Researcher: The binder covers a helical surface of a WXG100 family type VII secretion target from Micromonosporaceae, where small alanines lie among charged and polar side chains.

The target sequence is MPFIGMDPESAKALAAKMSKTAETINQAVAQLTSAVDGVNWKGPDAERFKQEWKSNCVPAVKKVAEVLTSNGAKLNKEADEQVNTSK

The starting antibody Fv is VH: EVQLVQSGAEVKKPGASVKVSCKASGYTFTSHSISWVRQAPGQRLEWMGYIWYFDGEAKYNEKFTGRVTITRDTSASTAYMELSSLRSEDTAVYYCARDDVDIDKVASWYLGYWGQGTLVTVSS VL: DIQMTQSPSSLSASVGDRVTITCRASQDIFDWLNWYQQKPGKAPKLLLYYADNLASGVPSRFSGSGSGTDYTLTISSLQPEDFATYFCQQGFVSPKTFGGGTKVEIK

Predicted starting complex, target first:
């Protein structure tokens, strides 16, 4: 993604925020997964809920985290390249 | 070529502090976080914390809370790790490593480049 | 903290053997699993990241597999230079924990 209309420092700040947000999402996923697995609730309904959490909820949130990490890193790299090509 | 060059080995007494440096070259220093990892003789690698690439804020493994301080000097492209109140079990090789991500594939962080290690020996 | 359990702790094998090392996480780490090689007196070197992606310059005899909590490093045909200790590491959440290591010795 080329830098057009944004200075390199502002782009690096946005990239950093995207990457930090992805880390926060991963931490939340780990914390909630532990809480779900530790809840004192047994039986078929409990197992169905835990499966829904693991099979549907977590993958959706993780995809968001992956997109933020990848695009944050790309934006940061583009910002560095813009600075290096400026004389 | 990315390089991380660490300060030399140190021998310390119990109760003292040690500060290890890690000078980076071959890339824009503020584009990557730096992690610190130690390895006691015959033991597993142990992640101590990192310094965030953008604002220089450090995050620590709670095991070391109160004893470790991670800092950097961006003008010198150098990261530092200081460990206080040293004990004999702190004898280890201390590594700095650059946090990397593959932007063209899957966006997960790994330690792509490592310093040569700094042996810290704590003995009476 | 996510605990990483690695097995075996050591093994002996002959040149040309297929070697398999396993790593288990205490909870799902969603393929955020890295493998490192460490030779005596040297810093670790990245071998694989995100479970099965080879790092630059790593020979194709190294491969990774697994998902969820269970991951495997395979060396398809062991070479003399593969005599080292291998570590897994989860990169999913802080603290980024490592396995106990597997020392590979060549008979």
């Amino acid at each position: 993604m080329p830098f057009i209309g944004m200075d390199p420092e502002s782009a690096k700040a946005l990239a950093a925020k995207m990457s930090k947000t992805a880390e926060t999402i991963n931490q939340a996923v780990a914390q909630l997964t532990s809480a779900v697995d530790g809840v004192n609730w047994k039986g078929p309904d409990a197992e169905r809920f835990k499966q829904e959490w693991k099979s549907n909820c977590v993958p959706a949130v993780k995809k968001v985290a992956e997109v933020l990490t990848s695009n944050g890193a790309k934006l940061n790299k583009e910002a560095d390249e813009q600075v290096n090509t400026s004389k | 070529e990315v390089q991380l060059v660490q300060s030399g080995a140190e021998v310390k007494k119990p109760g003292a502090s040690v500060k290890v440096s890690c000078k980076a070259s071959g890339y824009t220093f503020t584009s990557h976080s730096i992690s610190w990892v130690r390895q006691a003789p015959g033991q597993r690698l142990e992640w101590m914390g990192y310094i965030w690439y953008f604002d220089g804020e450090a995050k620590y493994n709670e095991k070391f809370t109160g004893r470790v301080t991670i800092t950097r000097d961006t003008s010198a492209s150098t990261a530092y790790m200081e460990l206080s109140s040293l004990r004999s079990e702190d004898t280890a090789v201390y590594y700095c490593a650059r946090d990397d991500v593959d932007i063209d594939k899957v966006a997960s962080w790994y330690l792509g480049y490592w310093g040569q290690g700094t042996l810290v020996t704590v003995s009476s | 903290d996510i605990q990483m359990t690695q097995s075996p702790s050591s093994l002996s094998a002959s040149v040309g053997d297929r070697v398999t090392i396993t790593c288990r996480a205490s909870q799902d780490i969603f393929d955020w699993l890295n493998w490192y090689q460490q030779k005596p007196g040297k810093a670790p070197k990245l071998l694989l990241y995100y479970a099965d992606n080879l790092a630059s310059g790593v020979p194709s005899r190294f491969s990774g597999s697994g998902s969820g909590t269970d991951y495997t490093l395979t060396i398809s045909s062991l070479q003399p230079e593969d005599f080292a200790t291998y570590f897994c590491q989860q990169g999913f959440v802080s603290p980024k924990t490592f396995g106990g290591g597997t020392k590979v010795e060549i008979k």

Modeller: Binder residues carry H: or L: for the heavy or light chain, target residues have no prefix, and numbering is sequential along each chain. Every structure and outcome here is a computer prediction, with nothing measured.

Researcher: What does L:Phe92Ser do in CDR-L3?

Modeller: Predicted affinity decreases sharply. The phenylalanine rests against Asn26 and Val29, and its backbone hydrogen-bonds to Asn26. With serine, no reliable binding pose emerges, suggesting that the ring helps seat the antibody. The starting Fv remains the working design.

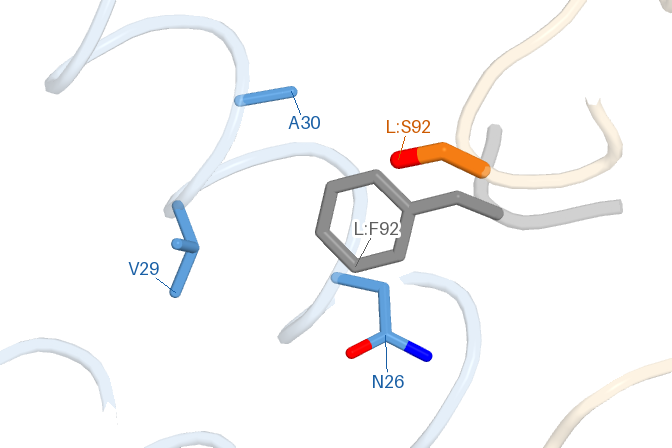
L:Phe92Ser, with the old side chain gray, the new one orange, and target residues Asn26, Val29 and Ala30 blue. Dashes in these pictures mark polar contacts in a single prediction; some don't hold up in repeat predictions, and the text doesn't count them.

Researcher: And H:Ala107Tyr together with L:Phe92Gln?

Modeller: This mutant is a far poorer predicted binder and is set aside. H:Ala107, in CDR-H3, originally lies against Thr69 and Ser70. Tyrosine might crowd them, or losing the light-chain ring might be enough, but the pose is too uncertain to tell.

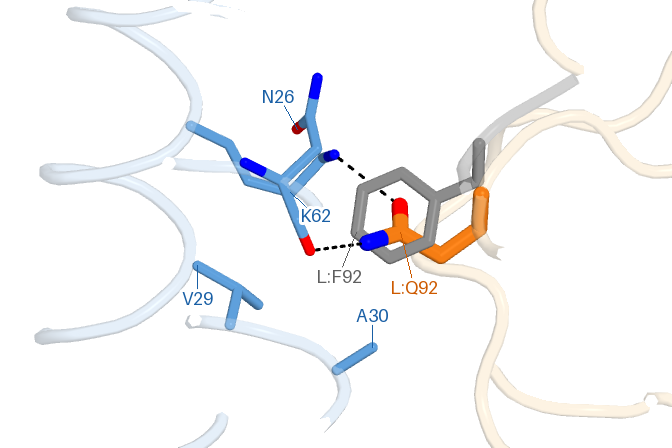
L:Phe92Gln with target residues Asn26, Val29, Ala30 and Lys62.

Researcher: What about H:Ser31Tyr with L:Ser94Thr?

Modeller: Predicted affinity is about the same, so neither is kept. The CDR-H1 tyrosine preserves the hydrogen bond to Asp80 and adds packing against Lys12 and Asp80. The threonine supplements a backbone hydrogen bond to Gln27 with one from its side chain. However, H:Trp109 loses contact with Thr69, possibly offsetting these gains.

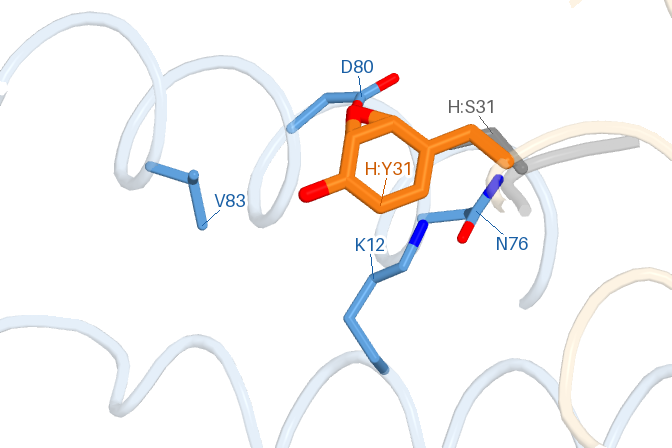
H:Ser31Tyr with target residues Lys12, Asn76 and Asp80.

Researcher: How does L:Tyr50Trp fare with L:Ser94Leu?

Modeller: The modelled interaction is essentially unchanged, and the working design stays. In CDR-L2, tyrosine hydrogen-bonds to Lys62 and Glu66, whereas tryptophan only grazes Glu66. Leucine retains the backbone bond to Gln27 and reaches Glu23, so a loss and a gain may cancel.

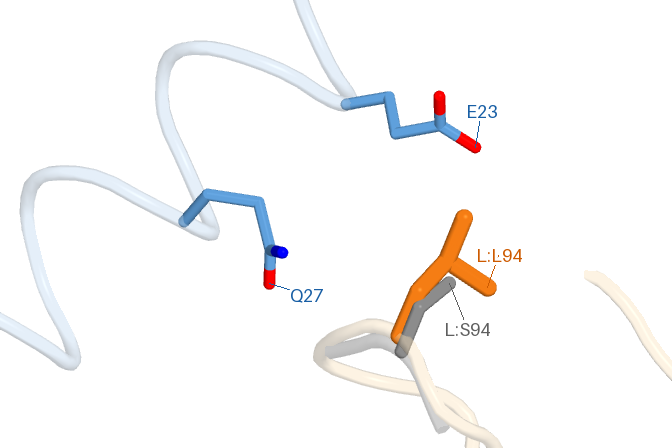
L:Ser94Leu with target residues Glu23 and Gln27.

Researcher: What happens with L:Phe92Leu?

Modeller: It is disfavored by the calculation and dropped. No dependable pose replaces the one with phenylalanine against Asn26 and Val29. Leucine is also hydrophobic, so the ring's size or flat shape probably matters.

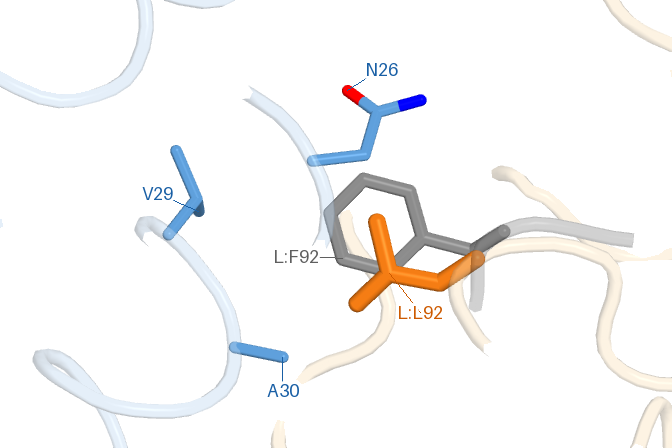
L:Phe92Leu with target residues Asn26, Val29 and Ala30.

Researcher: And H:Val106Pro in CDR-H3?

Modeller: Predicted affinity increases, and proline enters the working design. Valine has no consistent target contact and proline merely brushes Glu66, so contacts hardly explain the gain. Proline restricts the backbone and may hold the loop in a suitable shape.

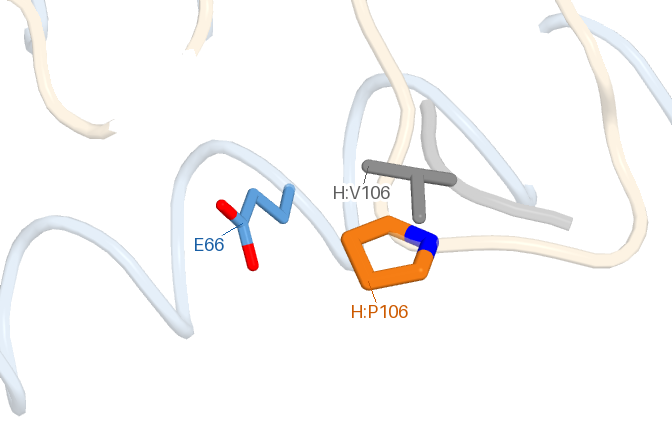
H:Val106Pro with target residue Glu66.

Researcher: In the same loop, what does H:Ile103Gly do?

Modeller: The modelled interaction gets weaker, so isoleucine stays. Glycine maintains the backbone hydrogen bond to Ser70 but has no side chain to cover Ala73 and Lys74. That lost nonpolar contact is a likely cause, though L:Phe30 also loses a backbone bond to Lys62.

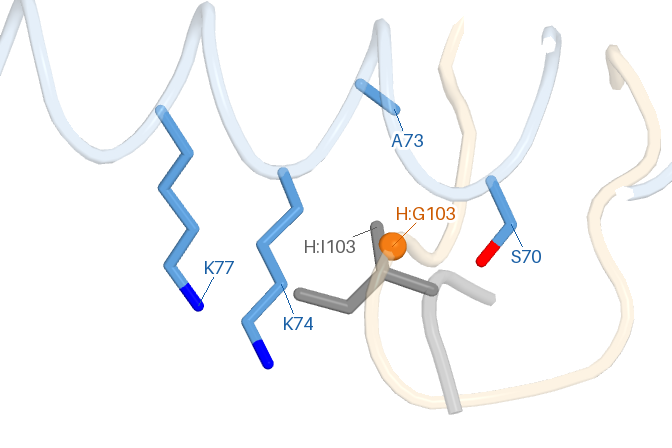
H:Ile103Gly with target residues Ser70, Ala73, Lys74 and Lys77.

Researcher: How about L:Phe30Leu in CDR-L1?

Modeller: This mutant is a better predicted binder and becomes the working design. Leucine touches Val29, Val58 and Lys62 as phenylalanine does, though without the backbone bond to Lys62. Neighboring L:Asp31 now settles against Lys62, perhaps because the smaller side chain lets the loop adjust.

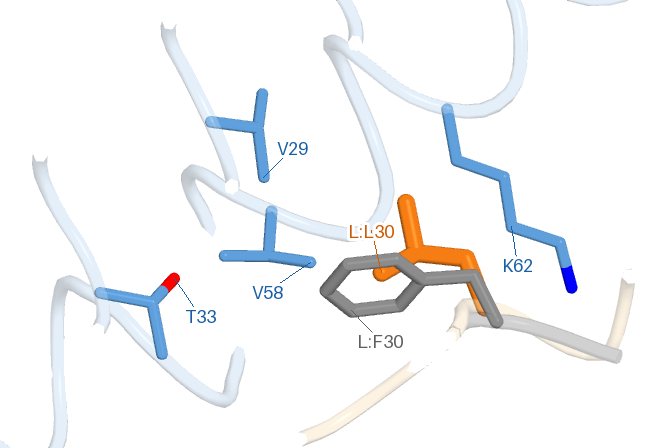
L:Phe30Leu with target residues Val29, Thr33, Val58 and Lys62.

Researcher: What does L:Phe92Ser do in this background?

Modeller: The calculation strongly disfavors it, and phenylalanine is retained. Packing against Asn26, Val29 and Ala30 and the backbone bond to Asn26 give way to glancing contacts with Asn26, Gln27 and Ala30. CDR-L1 suffers too: L:Leu30 leaves Val58, L:Asp31 leaves Lys62, and L:Trp32 leaves Thr69. The ring appears to support the neighboring loop's fit.

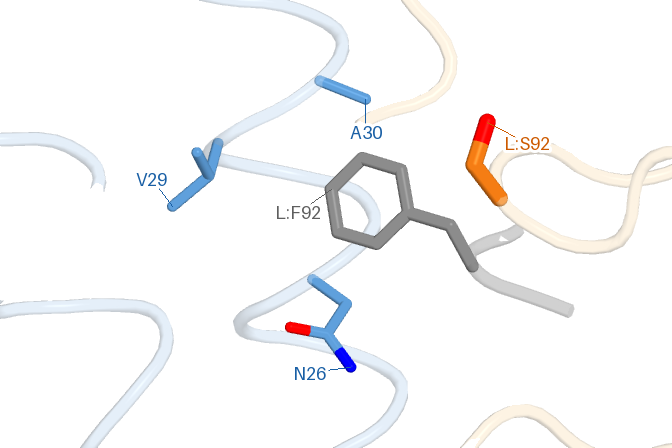
L:Phe92Ser with target residues Asn26, Val29 and Ala30.

Researcher: And H:Thr28Val in CDR-H1?

Modeller: Predicted affinity holds roughly level, and the substitution is not adopted. These similarly shaped side chains both lean on Asp80, so the hydroxyl seems dispensable. H:Ser31 loses its hydrogen bond to Asp80 and L:Trp32 its contact with Thr69, without evident cost.

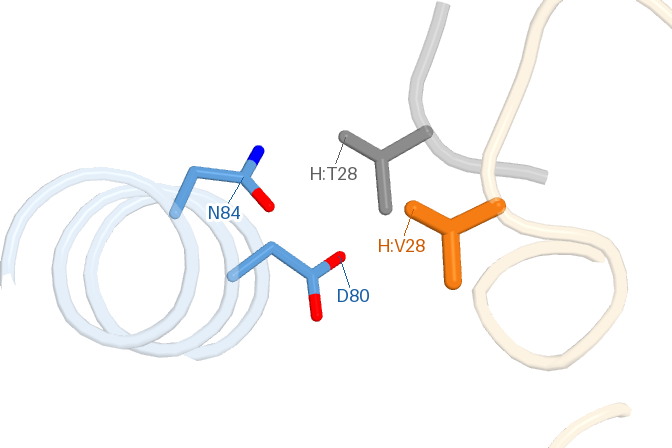
H:Thr28Val with target residues Asp80 and Asn84.

Researcher: What comes of H:Ala107Gly with L:Ser94Val?

Modeller: The modelled interaction gets stronger, and both are carried forward. Glycine trades alanine's packing on Thr69 and Ser70 for a backbone hydrogen bond to Ser70. The H:Lys105 backbone also bonds to Ser70, while H:Val101 meets Thr69 and H:Pro106 rests on Glu66. L:Val94 makes a backbone bond to Gln27, where serine by now only skims Glu23 and Gln27. Removing a methyl group may let CDR-H3 lie closer to the helix, but neither substitution can be credited alone.

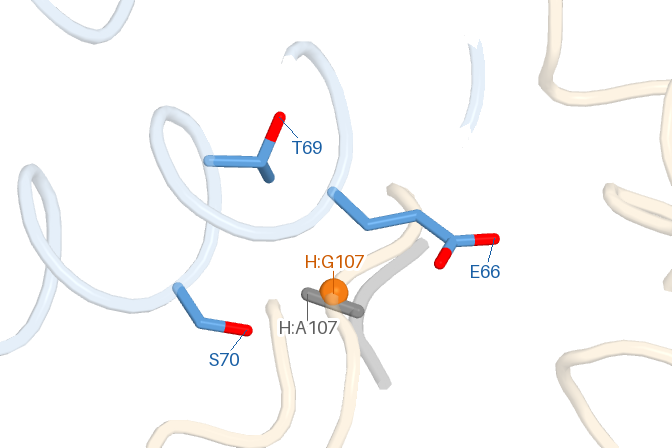
H:Ala107Gly with target residues Glu66, Thr69 and Ser70.

Researcher: What about H:Tyr50Phe in CDR-H2?

Modeller: The calculation has no clear preference, so tyrosine stays. Without the hydroxyl, both the hydrogen bond and the packing with Glu23 disappear. Other contacts shift and may compensate: H:Thr30 bonds to Asp80 and takes over the Asn76 bond from H:Ser31, and H:Trp52 exchanges Ala16 for Ser19, although H:Phe54 leaves Ala13.

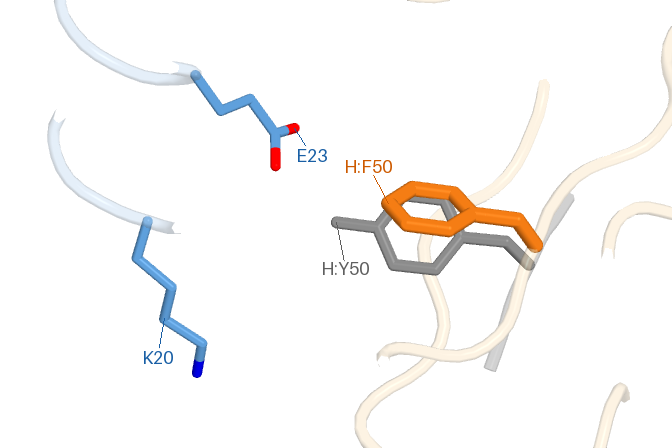
H:Tyr50Phe with target residues Lys20 and Glu23.

Researcher: And H:Trp52Leu combined with L:Phe92Val?

Modeller: Predicted affinity decreases steeply, and neither is kept. Leucine holds tryptophan's contact with Lys20 but loses Ala16. Valine still touches Asn26 but gives up Val29, Ala30 and the backbone bond. Among other shifts, H:Val101 leaves Thr69 and L:Asp31 leaves Lys62, and a new salt bridge from H:Asp55 to Lys20 does not rescue the mutant. Lost aromatic surface is a plausible cause, though each site's share is unknown.

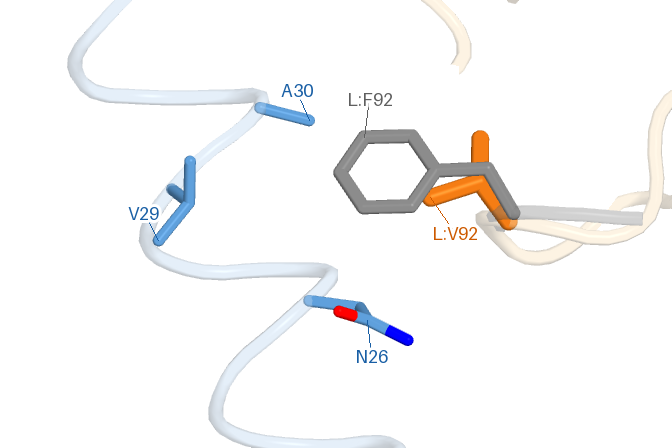
L:Phe92Val with target residues Asn26, Val29 and Ala30.

Researcher: How does H:Tyr53Trp fare in CDR-H2?

Modeller: It is favored by the calculation and joins the working design. Tyrosine touches Ala16 and hydrogen-bonds to Ser19. Tryptophan forgoes that bond but spreads across Lys12, Ala15, Ala16 and Asn76. The small alanines probably leave a shallow surface that suits a broad ring.

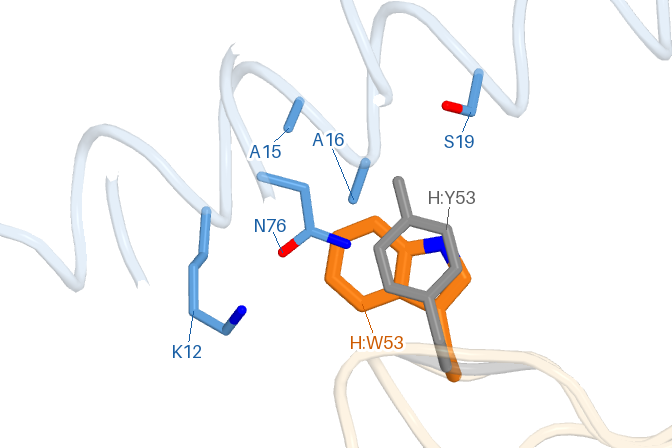
H:Tyr53Trp with target residues Lys12, Ala15, Ala16, Ser19 and Asn76.

Researcher: What about H:Pro106Tyr with L:Phe92Gln?

Modeller: The pair makes a poorer predicted binder and is discarded. Proline's packing on Glu66 gives way to a faint tyrosine contact with Ser70, and glutamine only grazes Asn26 and Gln27 in place of the ring's packing and backbone bond. H:Val101 leaves Thr69 and Ala73, and H:Lys105 loses its Ser70 bond. New contacts from L:Gln27 and L:Trp32 apparently fall short of compensating. Either substitution could contribute.

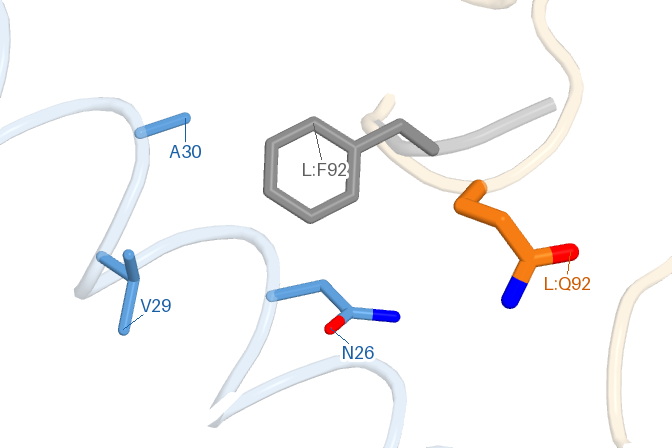
L:Phe92Gln with target residues Asn26, Val29 and Ala30.

Researcher: Which design comes out best overall?

Modeller: The one carrying H:Tyr53Trp, H:Val106Pro, H:Ala107Gly, L:Phe30Leu and L:Ser94Val. It is a far better predicted binder than the starting Fv, with a confidently modelled interface.

Its sequence is VH: EVQLVQSGAEVKKPGASVKVSCKASGYTFTSHSISWVRQAPGQRLEWMGYIWWFDGEAKYNEKFTGRVTITRDTSASTAYMELSSLRSEDTAVYYCARDDVDIDKPGSWYLGYWGQGTLVTVSS VL: DIQMTQSPSSLSASVGDRVTITCRASQDILDWLNWYQQKPGKAPKLLLYYADNLASGVPSRFSGSGSGTDYTLTISSLQPEDFATYFCQQGFVVPKTFGGGTKVEIK

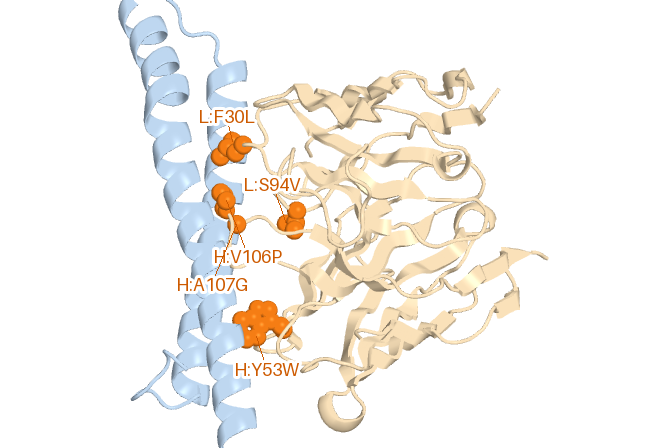
The whole final complex, with the target pale blue, the binder pale orange, and side chains that differ from the start as orange spheres.

Researcher: What does this target want from a binder?

Modeller: The predictions favor aromatic rings over its small nonpolar residues: L:Phe92 on the patch of Asn26, Val29 and Ala30, and H:Trp53, flanked by H:Trp52 and H:Phe54, around Ala16. They favor aliphatic side chains at H:Ile103, against Ala73 and Lys74, and at L:Leu30, against Val58 and Lys62. Near Glu66 and Ser70 they prefer H:Pro106 followed by H:Gly107, although the glycine is supported only in combination with L:Val94.

Polar contacts from H:Ser31, H:Tyr50 and L:Tyr50 to the charged residues seem more negotiable, and an extra hydrogen bond need not raise predicted affinity. The calculations argue against stripping the side chain from H:Ile103 and, most consistently, against replacing L:Phe92 with a smaller or polar residue.